Antibody variants against an Actinomycetes nitroreductase

Target nitroreductase: MTNVDTPDGLDGEYAPSPRERIREQVRAYEASAGTEGGTLEDRPVVILTSVGAKSGLVRKNPVMRIVDGDNYIAVASAAGSPTHPSWYANLVAHPLVRIQDGPDVGEYVAREVTGEEKTYFWGVAEQFWPHFPEYRQLARGREIPVFVLEPARAARR

Starting antibody Fv, with VH and VL each numbered sequentially: VH: EVQLVQSGAEVKKPGASVKVSCKASGYTFTSHNMHWVRQAPGQGLEWIGYIFPTNNITTYARKFQGRVTMTADTSTSTVYMELSSLRSEDTAVYYCARTSEETLTAIAYWGQGTLVTVSS VL: DVQVTQSPSSLSASVGDRVTITCRSSQSAENDYGIIWLSWYLHKPGKAPQLLIYEASNRASGVPDRFSGSGSGTDFTLTISSLQPEDFATYYCQQGSIHGSTFGQGTKVEIK

This is the structural model for those sequences.
């Protein structure tokens, strides 16, 4: 997996989001181990840390907390925006990511799912946020990407 | 063309329930939220809730939580709104309404309205 | 619940007047991706409401150029640049989200 061999990328220079709401939510979440800034649409979030596809700078985004066993599921819905969230390109280019889930921090390898596997993980995601199908309507023909985030140590197995 | 055709006027006594139907045509029924909005005499528009027919997920205004039930029948392209424990304050014209192509919340297509009168 | 307040509640105007109606929401209508879920409607007695403006500033199909919307965050404005006889009606703003929607109390525009 080419993604797991990116040296020191996640420990690089942090570039805060240009959007104040995201920037402040990340700051509050990290400072409080998730007891502050811990929700999106009244649902729990995790902080996704990724490497900028073009810049190489470290980016942080709150994303909805979706779990399946030891894996996290990242749905690139952007609330139905007609364009992918900026972190989509980051995960494609640099699949090694960090997830902070409350006090717990770990490294994961992102893998975009398609076909029947996507159908399964989309179903898992709907259990956590039943409005995901409505975002497909709003996305206007943009196929909403789904990533499974597998623990980096488990991906070596 | 999008058309929303509602059931006829109803007269009910306090404590009863009413079920208003809304038959949709001219688009893929399961592709858009269907909202319900009412207007009591002399009052403004009041949002009641919506249903997404694909998965029957509903969202209701807090005021109506526990008294309203929305359902969809994909075989007939019809949504229903049932309001229970009726009171005189529920007298209103009830509209079903479909969102525009661009949003989840902006309502571009409205049914003709159904007058529900609650009186002793 | 989001609270939405229109101002004024009513106004009297003449044909040709410029009319401005404001809408204030207790929470931002704008999401993290710049989508503003704020709409304006015209409503006449005996007719269904008509969508005028969606996403704060976009005119719905068939809506005349004299109608315009502006604003961001919590504060929004509908402007009618030159009032016409058919524009005497009640106007509503609506702020929505995936969790629900709220209409303002309405602004009645009456002939002076």
């Amino acid at each position: 997996m080419t993604n797991v061999d990116t040296p020191d990328g996640l420990d690089g220079e942090y570039a805060p989001s240009p959007r104040e709401r995201i920037r402040e939510q990340v700051r509050a979440y990290e400072a409080s181990a998730g007891t502050e800034g811990g929700t999106l649409e009244d649902r729990p979030v995790v902080i996704l840390t990724s490497v900028g596809a073009k810049s190489g700078l470290v980016r942080k985004n709150p994303v909805m907390r979706i779990v399946d066993g030891d894996n996290y599921i990242a749905v690139a819905s952007a609330a139905g925006s007609p364009t992918h969230p900026s972190w989509y390109a980051n995960l494609v280019a640099h699949p090694l990511v960090r997830i902070q889930d409350g006090p717990d921090v770990g490294e994961y390898v992102a893998r975009e799912v398609t076909g029947e596997e996507k159908t399964y993980f989309w179903g898992v995601a709907e259990q956590f946020w039943p409005h995901f199908p409505e975002y497909r309507q709003l996305a206007r023909g943009r196929e909403i990407p789904v990533f499974v985030l597998e623990p980096a140590r488990a991906a070596r197995r | 063309e999008v058309q929303l055709v509602q059931s006829g006027a109803e007269v009910k006594k306090p404590g009863a329930s009413v079920k208003v139907s809304c038959k949709a045509s001219g688009y893929t029924f399961t592709s858009h939220n269907m909202h319900w909005v009412r207007q009591a005499p002399g009052q403004g528009l009041e949002w009641i809730g919506y249903i997404f027919p694909t998965n029957n997920i509903t969202t209701y205004a807090r005021k109506f939580q526990g008294r309203v039930t929305m359902t969809a029948d994909t075989s007939t392209s019809t949504v229903y709104m049932e309001l229970s424990s009726l009171r005189s304050e529920d007298t209103a014209v009830y509209y079903c309404a479909r969102t525009s192509e661009e949003t989840l919340t902006a309502i571009a297509y409205w049914g003709q309205g159904t007058l529900v009168t609650v009186s002793s | 619940d989001v609270q939405v307040t229109q101002s004024p509640s009513s106004l009297s105007a003449s044909v040709g007047d410029r009319v401005t109606i404001t809408c204030r929401s207790s929470q931002s209508a704008e999401n993290d991706y710049g989508i503003i879920w704020l709409s304006w409607y015209l409503h006449k007695p005996g007719k269904a409401p008509q969508l005028l403006i969606y996403e704060a500033s976009n005119r719905a199909s068939g809506v005349p150029d004299r109608f315009s919307g502006s604003g961001s965050g919590t504060d929004f404005t509908l402007t009618i640049s030159s009032l016409q006889p058919e524009d005497f009606a009640t106007y509503y703003c609506q702020q929505g989200s995936i969790h629900g929607s709220t209409f303002g109390q309405g602004t009645k525009v009456e002939i002076k």

All structures and binding effects described here were predicted by a model, and experiments might show something different.

The first mutant changed VH Phe52 to Arg in CDR-H2, where the phenyl ring lay against Pro133 and Glu134 in a target helix. It ranked worse than the parent sequence, meaning the best design so far, and was discarded. The complex could not be modelled reliably, but a flexible, charged side chain was probably a poor substitute for a nonpolar ring fitted against proline.

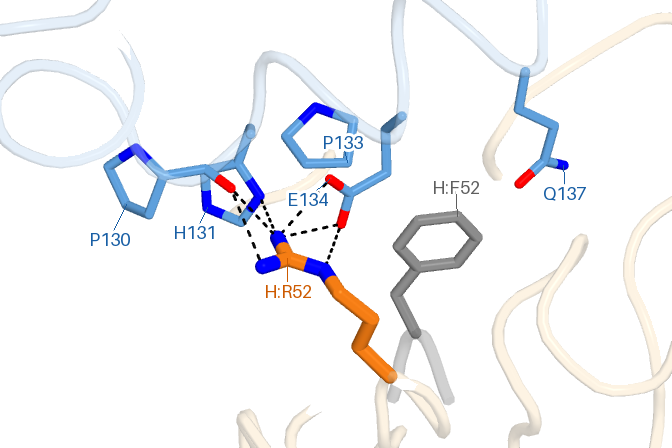
VH Phe52 to Arg near target Pro130, Pro133 and Glu134, with the old side chain in gray, the new one in orange and target residues in blue. Dashes in these pictures mark polar contacts in a single prediction; the description keeps to bonds found in a majority of the models.

In CDR-H1, VH His32, which rested on target Gln137, was mutated to Thr. The ranking hardly moved, so the parent sequence was kept. Threonine only grazed that glutamine, and some contacts shifted around VH Leu104 and VL Ile98. The histidine's packing apparently contributed little.

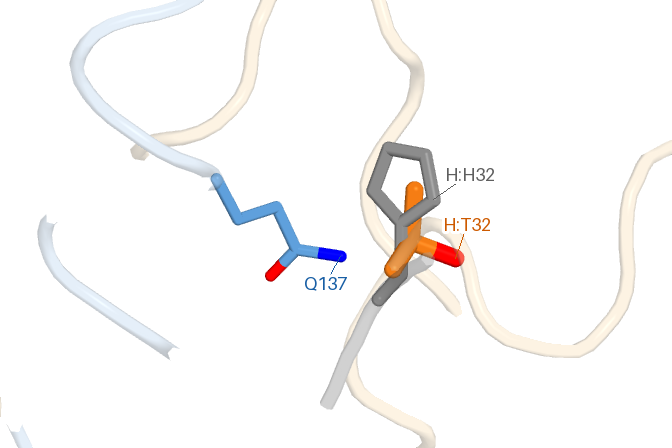
VH His32 to Thr beside target Gln137.

VL Asn31 to Phe altered a CDR-L1 residue that made only glancing contact with target Arg19 and Ala79. This mutant ranked worse, and its position on the target was uncertain. A large hydrophobic ring may have been hard to accommodate in this part of the loop.

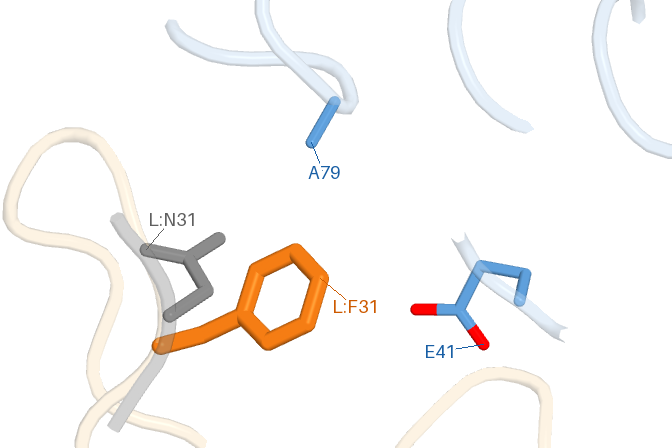
VL Asn31 to Phe with target Glu41 and Ala79.

VH Thr103 to Ser removed a methyl group from a CDR-H3 residue that brushed target Gln137, Leu138 and Arg140. The mutant ranked better and became the parent sequence. Serine itself only skimmed target Leu138, so its own contacts did not explain the gain. Elsewhere, VH Leu104 reached target Gln137 as VH His32 lost it, and VL Ile98 lost its packing with target Glu41. VL Asp32 gave up a hydrogen bond to target Arg19, gaining one to the backbone of target Glu41 and contact with target Leu40. The smaller side chain may have let the loops settle differently.

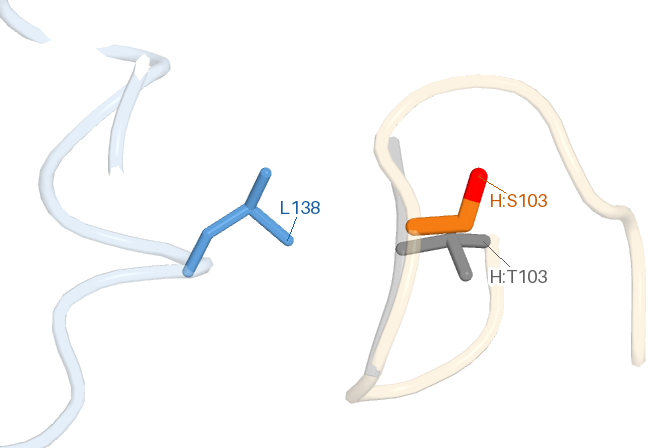
VH Thr103 to Ser next to target Leu138.

VH Asn33, which hydrogen-bonded to target Glu134, was then lengthened to Gln. The result ranked about level with the parent sequence and was not adopted. Glutamine made only marginal contact with the glutamate, and VH Leu104 lost its packing against target Gln137. The hydrogen bond therefore seemed dispensable.

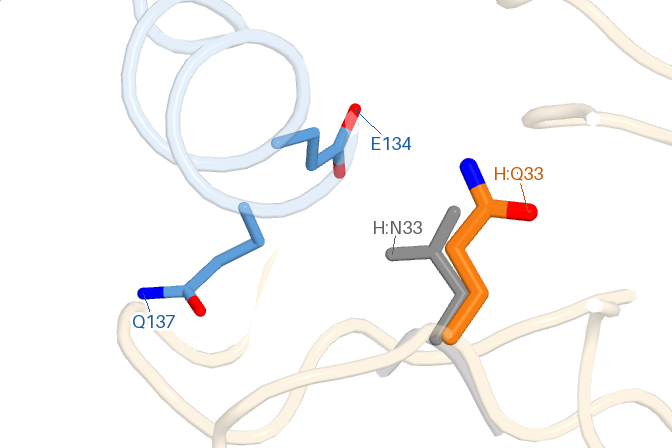
VH Asn33 to Gln with target Glu134 and Gln137.

A double mutant combined VL Asn31 to Val with VL His99 to Tyr. The asparagine lightly touched target Arg21 and Glu41. The histidine, in CDR-L3, lay against target Glu41 and Trp129 and made hydrogen bonds to the glutamate's side chain and backbone. The pair ranked far worse and gave no dependable binding geometry. Tyrosine may have been too long to preserve those bonds, or valine may have disturbed CDR-L1, but their effects could not be separated.

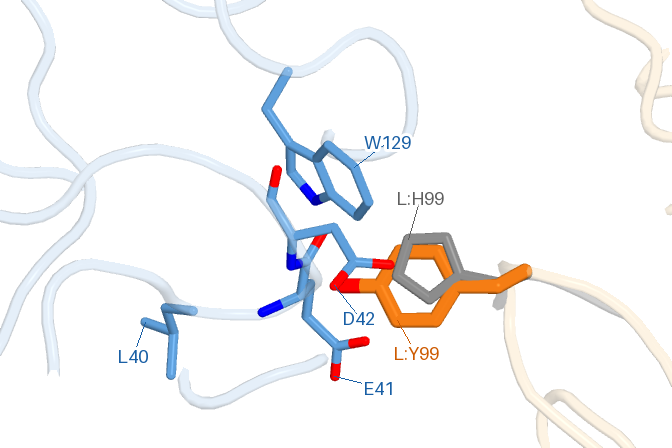
VL His99 to Tyr, laid onto the parent's pose, with target Leu40, Glu41, Asp42 and Trp129.

VL Asp32 to Val and VL Tyr33 to Asp were also made together. The original aspartate contacted target Leu40 and hydrogen-bonded to the backbone of target Glu41, while the tyrosine covered target Leu40, Glu41 and Ala79. Compared with the parent sequence, this mutant ranked far worse. It could not be placed on the target with confidence. Losing a hydrogen-bonding side chain, losing an aromatic surface and moving a negative charge along the loop could each have contributed.

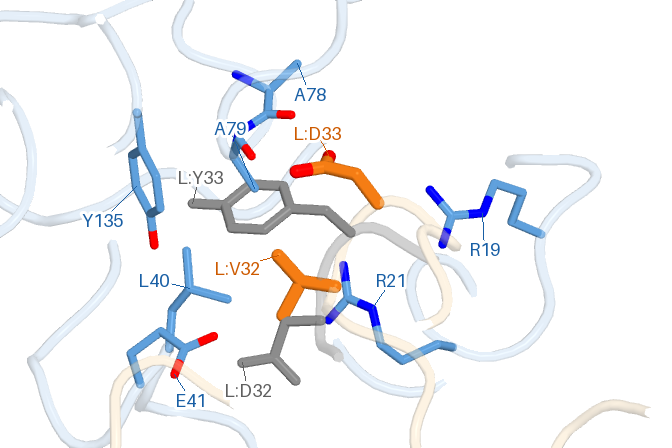
VL Asp32 to Val and VL Tyr33 to Asp among target Arg21, Leu40, Glu41 and Ala79.

VH Phe52, now touching target Gln137 as well as Pro133 and Glu134, was next mutated to His. This ranked far worse, with no reliable model of the complex. Histidine is aromatic but smaller and more polar than phenylalanine, which suggested that a flat ring alone was not enough.

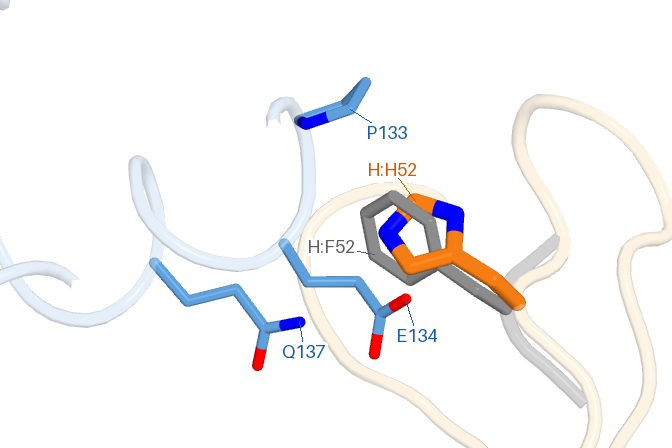
VH Phe52 to His, laid onto the parent's pose, with target Pro133, Glu134 and Gln137.

VL Ile98 to Tyr replaced a CDR-L3 side chain that sat against target Trp129, His131 and Glu134. The mutant ranked far better and took over as the parent sequence. Tyrosine packed against target Glu41, Trp129, His131 and Tyr135 and formed a hydrogen bond with that tyrosine. Its long ring and polar tip probably suited this aromatic cluster better than a short aliphatic branch. Meanwhile, VH His32 regained target Gln137 and VL Asp32 engaged target Glu41 more fully, although VL His99 lost its contacts with target Glu41 and Trp129.

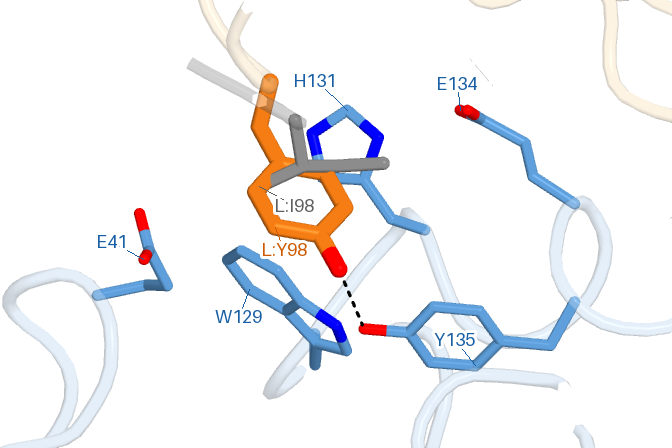
VL Ile98 to Tyr among target Glu41, Trp129, His131, Glu134 and Tyr135.

In this new background, VH Phe52 to Trp enlarged the ring lying on target Pro133, Glu134 and Gln137. The mutation ranked far worse, and the new contacts could not be assigned with confidence. Taken with the arginine and histidine mutants, it implied that the site favored both the size and the nonpolar character of phenylalanine.

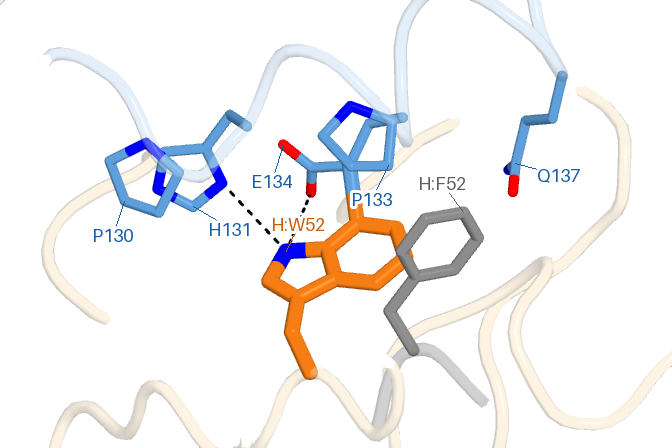
VH Phe52 to Trp near target Pro130, Pro133, Glu134 and Gln137.

VH Thr54 to Glu and VL His99 to Lys together placed charges at two positions that had no consistent contact with the target in the parent sequence. The combination ranked better, and both mutations were carried forward. VH Glu54 formed a salt bridge with target Arg136, despite lying near the like charge of target Glu126, and VL Lys99 formed one with target Asp42. Complementary charge was the likely benefit, though neither mutation was tested alone.

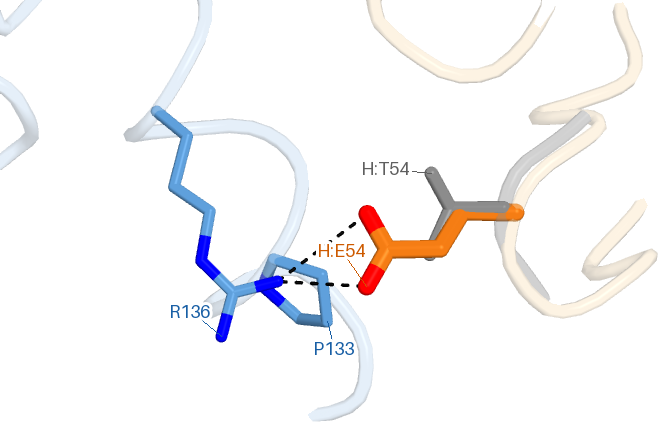
VH Thr54 to Glu with target Pro133 and Arg136.

VL Asp32 was then mutated to Tyr. The aspartate lay against target Leu40 and Glu41 and, although close to the glutamate's negative charge, shared hydrogen bonds with it that involved both backbones. A far worse ranking followed. Tyrosine contacted target Arg21, Ile22, Leu40 and Pro62, and its backbone hydrogen-bonded to target Arg19. Its neighbor VL Tyr33 gained target Ala78 but lost target Leu40 and Glu41. The added bulk seemed to draw CDR-L1 away from target Glu41, at a cost the new packing did not repay.

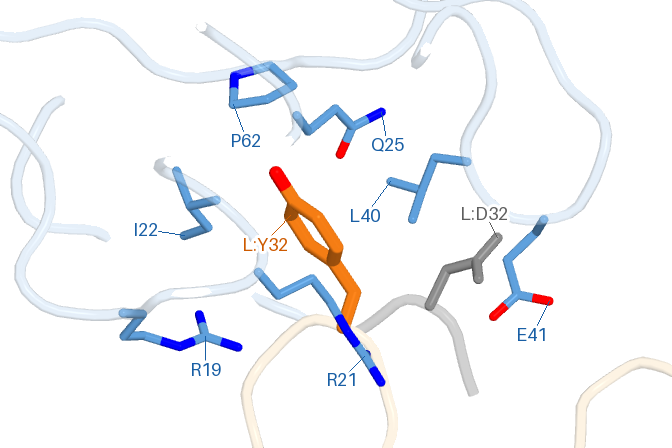
VL Asp32 to Tyr among target Arg19, Arg21, Ile22, Leu40, Glu41 and Pro62.

VL Tyr98 to Leu put an aliphatic side chain in place of the ring that spanned target Glu41, Trp129, His131 and Tyr135. It ranked far worse than the parent sequence. Leucine reached only target His131 and Tyr135, without the hydrogen bond, and VL Asp32 and VH Leu104 also lost contacts. New hydrogen bonds from VH Asn33 to target Gln137 and from VH Tyr50 to target Glu134 did not compensate. Like isoleucine, leucine presumably lacked the reach and the hydroxyl that suited this site.

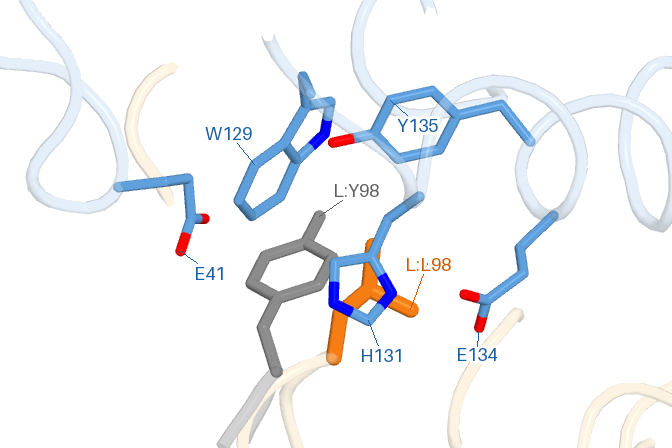
VL Tyr98 to Leu with target Glu41, Trp129, His131 and Tyr135.

In CDR-H3, VH Ser103 to Thr was paired with VH Leu104 to Ile. The serine only brushed target Leu138, whereas the leucine lay across target Glu134, Tyr135, Gln137 and Leu138. This mutant ranked far worse and was set aside. Threonine kept the same light contact, but isoleucine lost target Glu134 and Tyr135, perhaps because branching nearer the backbone fitted the helix less well. Threonine had already ranked below serine at VH position 103, so the drop could not be assigned to isoleucine alone.

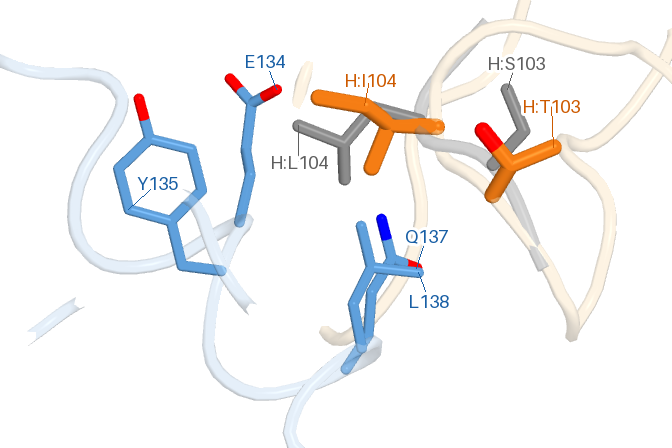
VH Ser103 to Thr and VH Leu104 to Ile beside target Glu134, Tyr135, Gln137 and Leu138.

The best design of the series carried VH Thr54 to Glu, VH Thr103 to Ser, VL Ile98 to Tyr and VL His99 to Lys. It ranked far better than the starting antibody, and its interface was predicted with confidence.

Its sequence was: VH: EVQLVQSGAEVKKPGASVKVSCKASGYTFTSHNMHWVRQAPGQGLEWIGYIFPENNITTYARKFQGRVTMTADTSTSTVYMELSSLRSEDTAVYYCARTSEESLTAIAYWGQGTLVTVSS VL: DVQVTQSPSSLSASVGDRVTITCRSSQSAENDYGIIWLSWYLHKPGKAPQLLIYEASNRASGVPDRFSGSGSGTDFTLTISSLQPEDFATYYCQQGSYKGSTFGQGTKVEIK

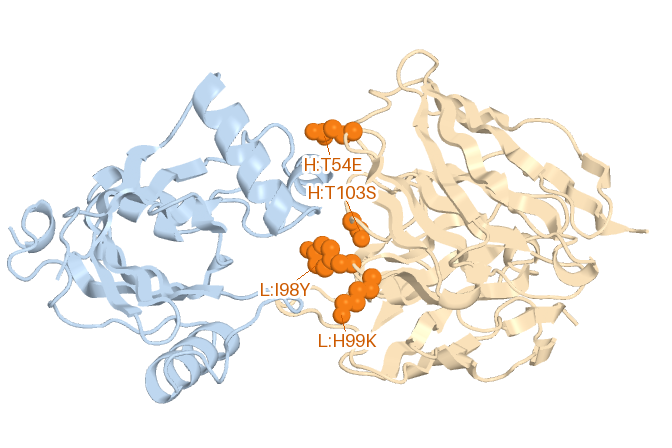
The whole final complex, with the target in pale blue, the antibody in pale orange and the side chains that differ from the start as orange spheres.

Against this target, the predictions favored a binder that engaged both the helical surface from His131 to Leu138 and the loop from Leu40 to Asp42. Phenylalanine at VH 52 and leucine at VH 104, with a small serine at VH 103, covered the helix. Tyrosine at VL 98 linked the target's aromatic cluster to its Glu41, and aspartate and tyrosine at VL 32 and 33 held the target loop. Glutamate at VH 54 and lysine at VL 99 were favored as a pair, facing target Arg136 and Asp42 respectively, while VH 32 and 33 each tolerated the polar replacement tried.

The predictions disfavored charged, more polar or larger substitutes for VH Phe52, aliphatic residues at VL 98, and bulky rings at VL 31 or 32. Additional contacts were not predicted to improve binding when they came at the expense of the fit around target Glu41 and the aromatic cluster.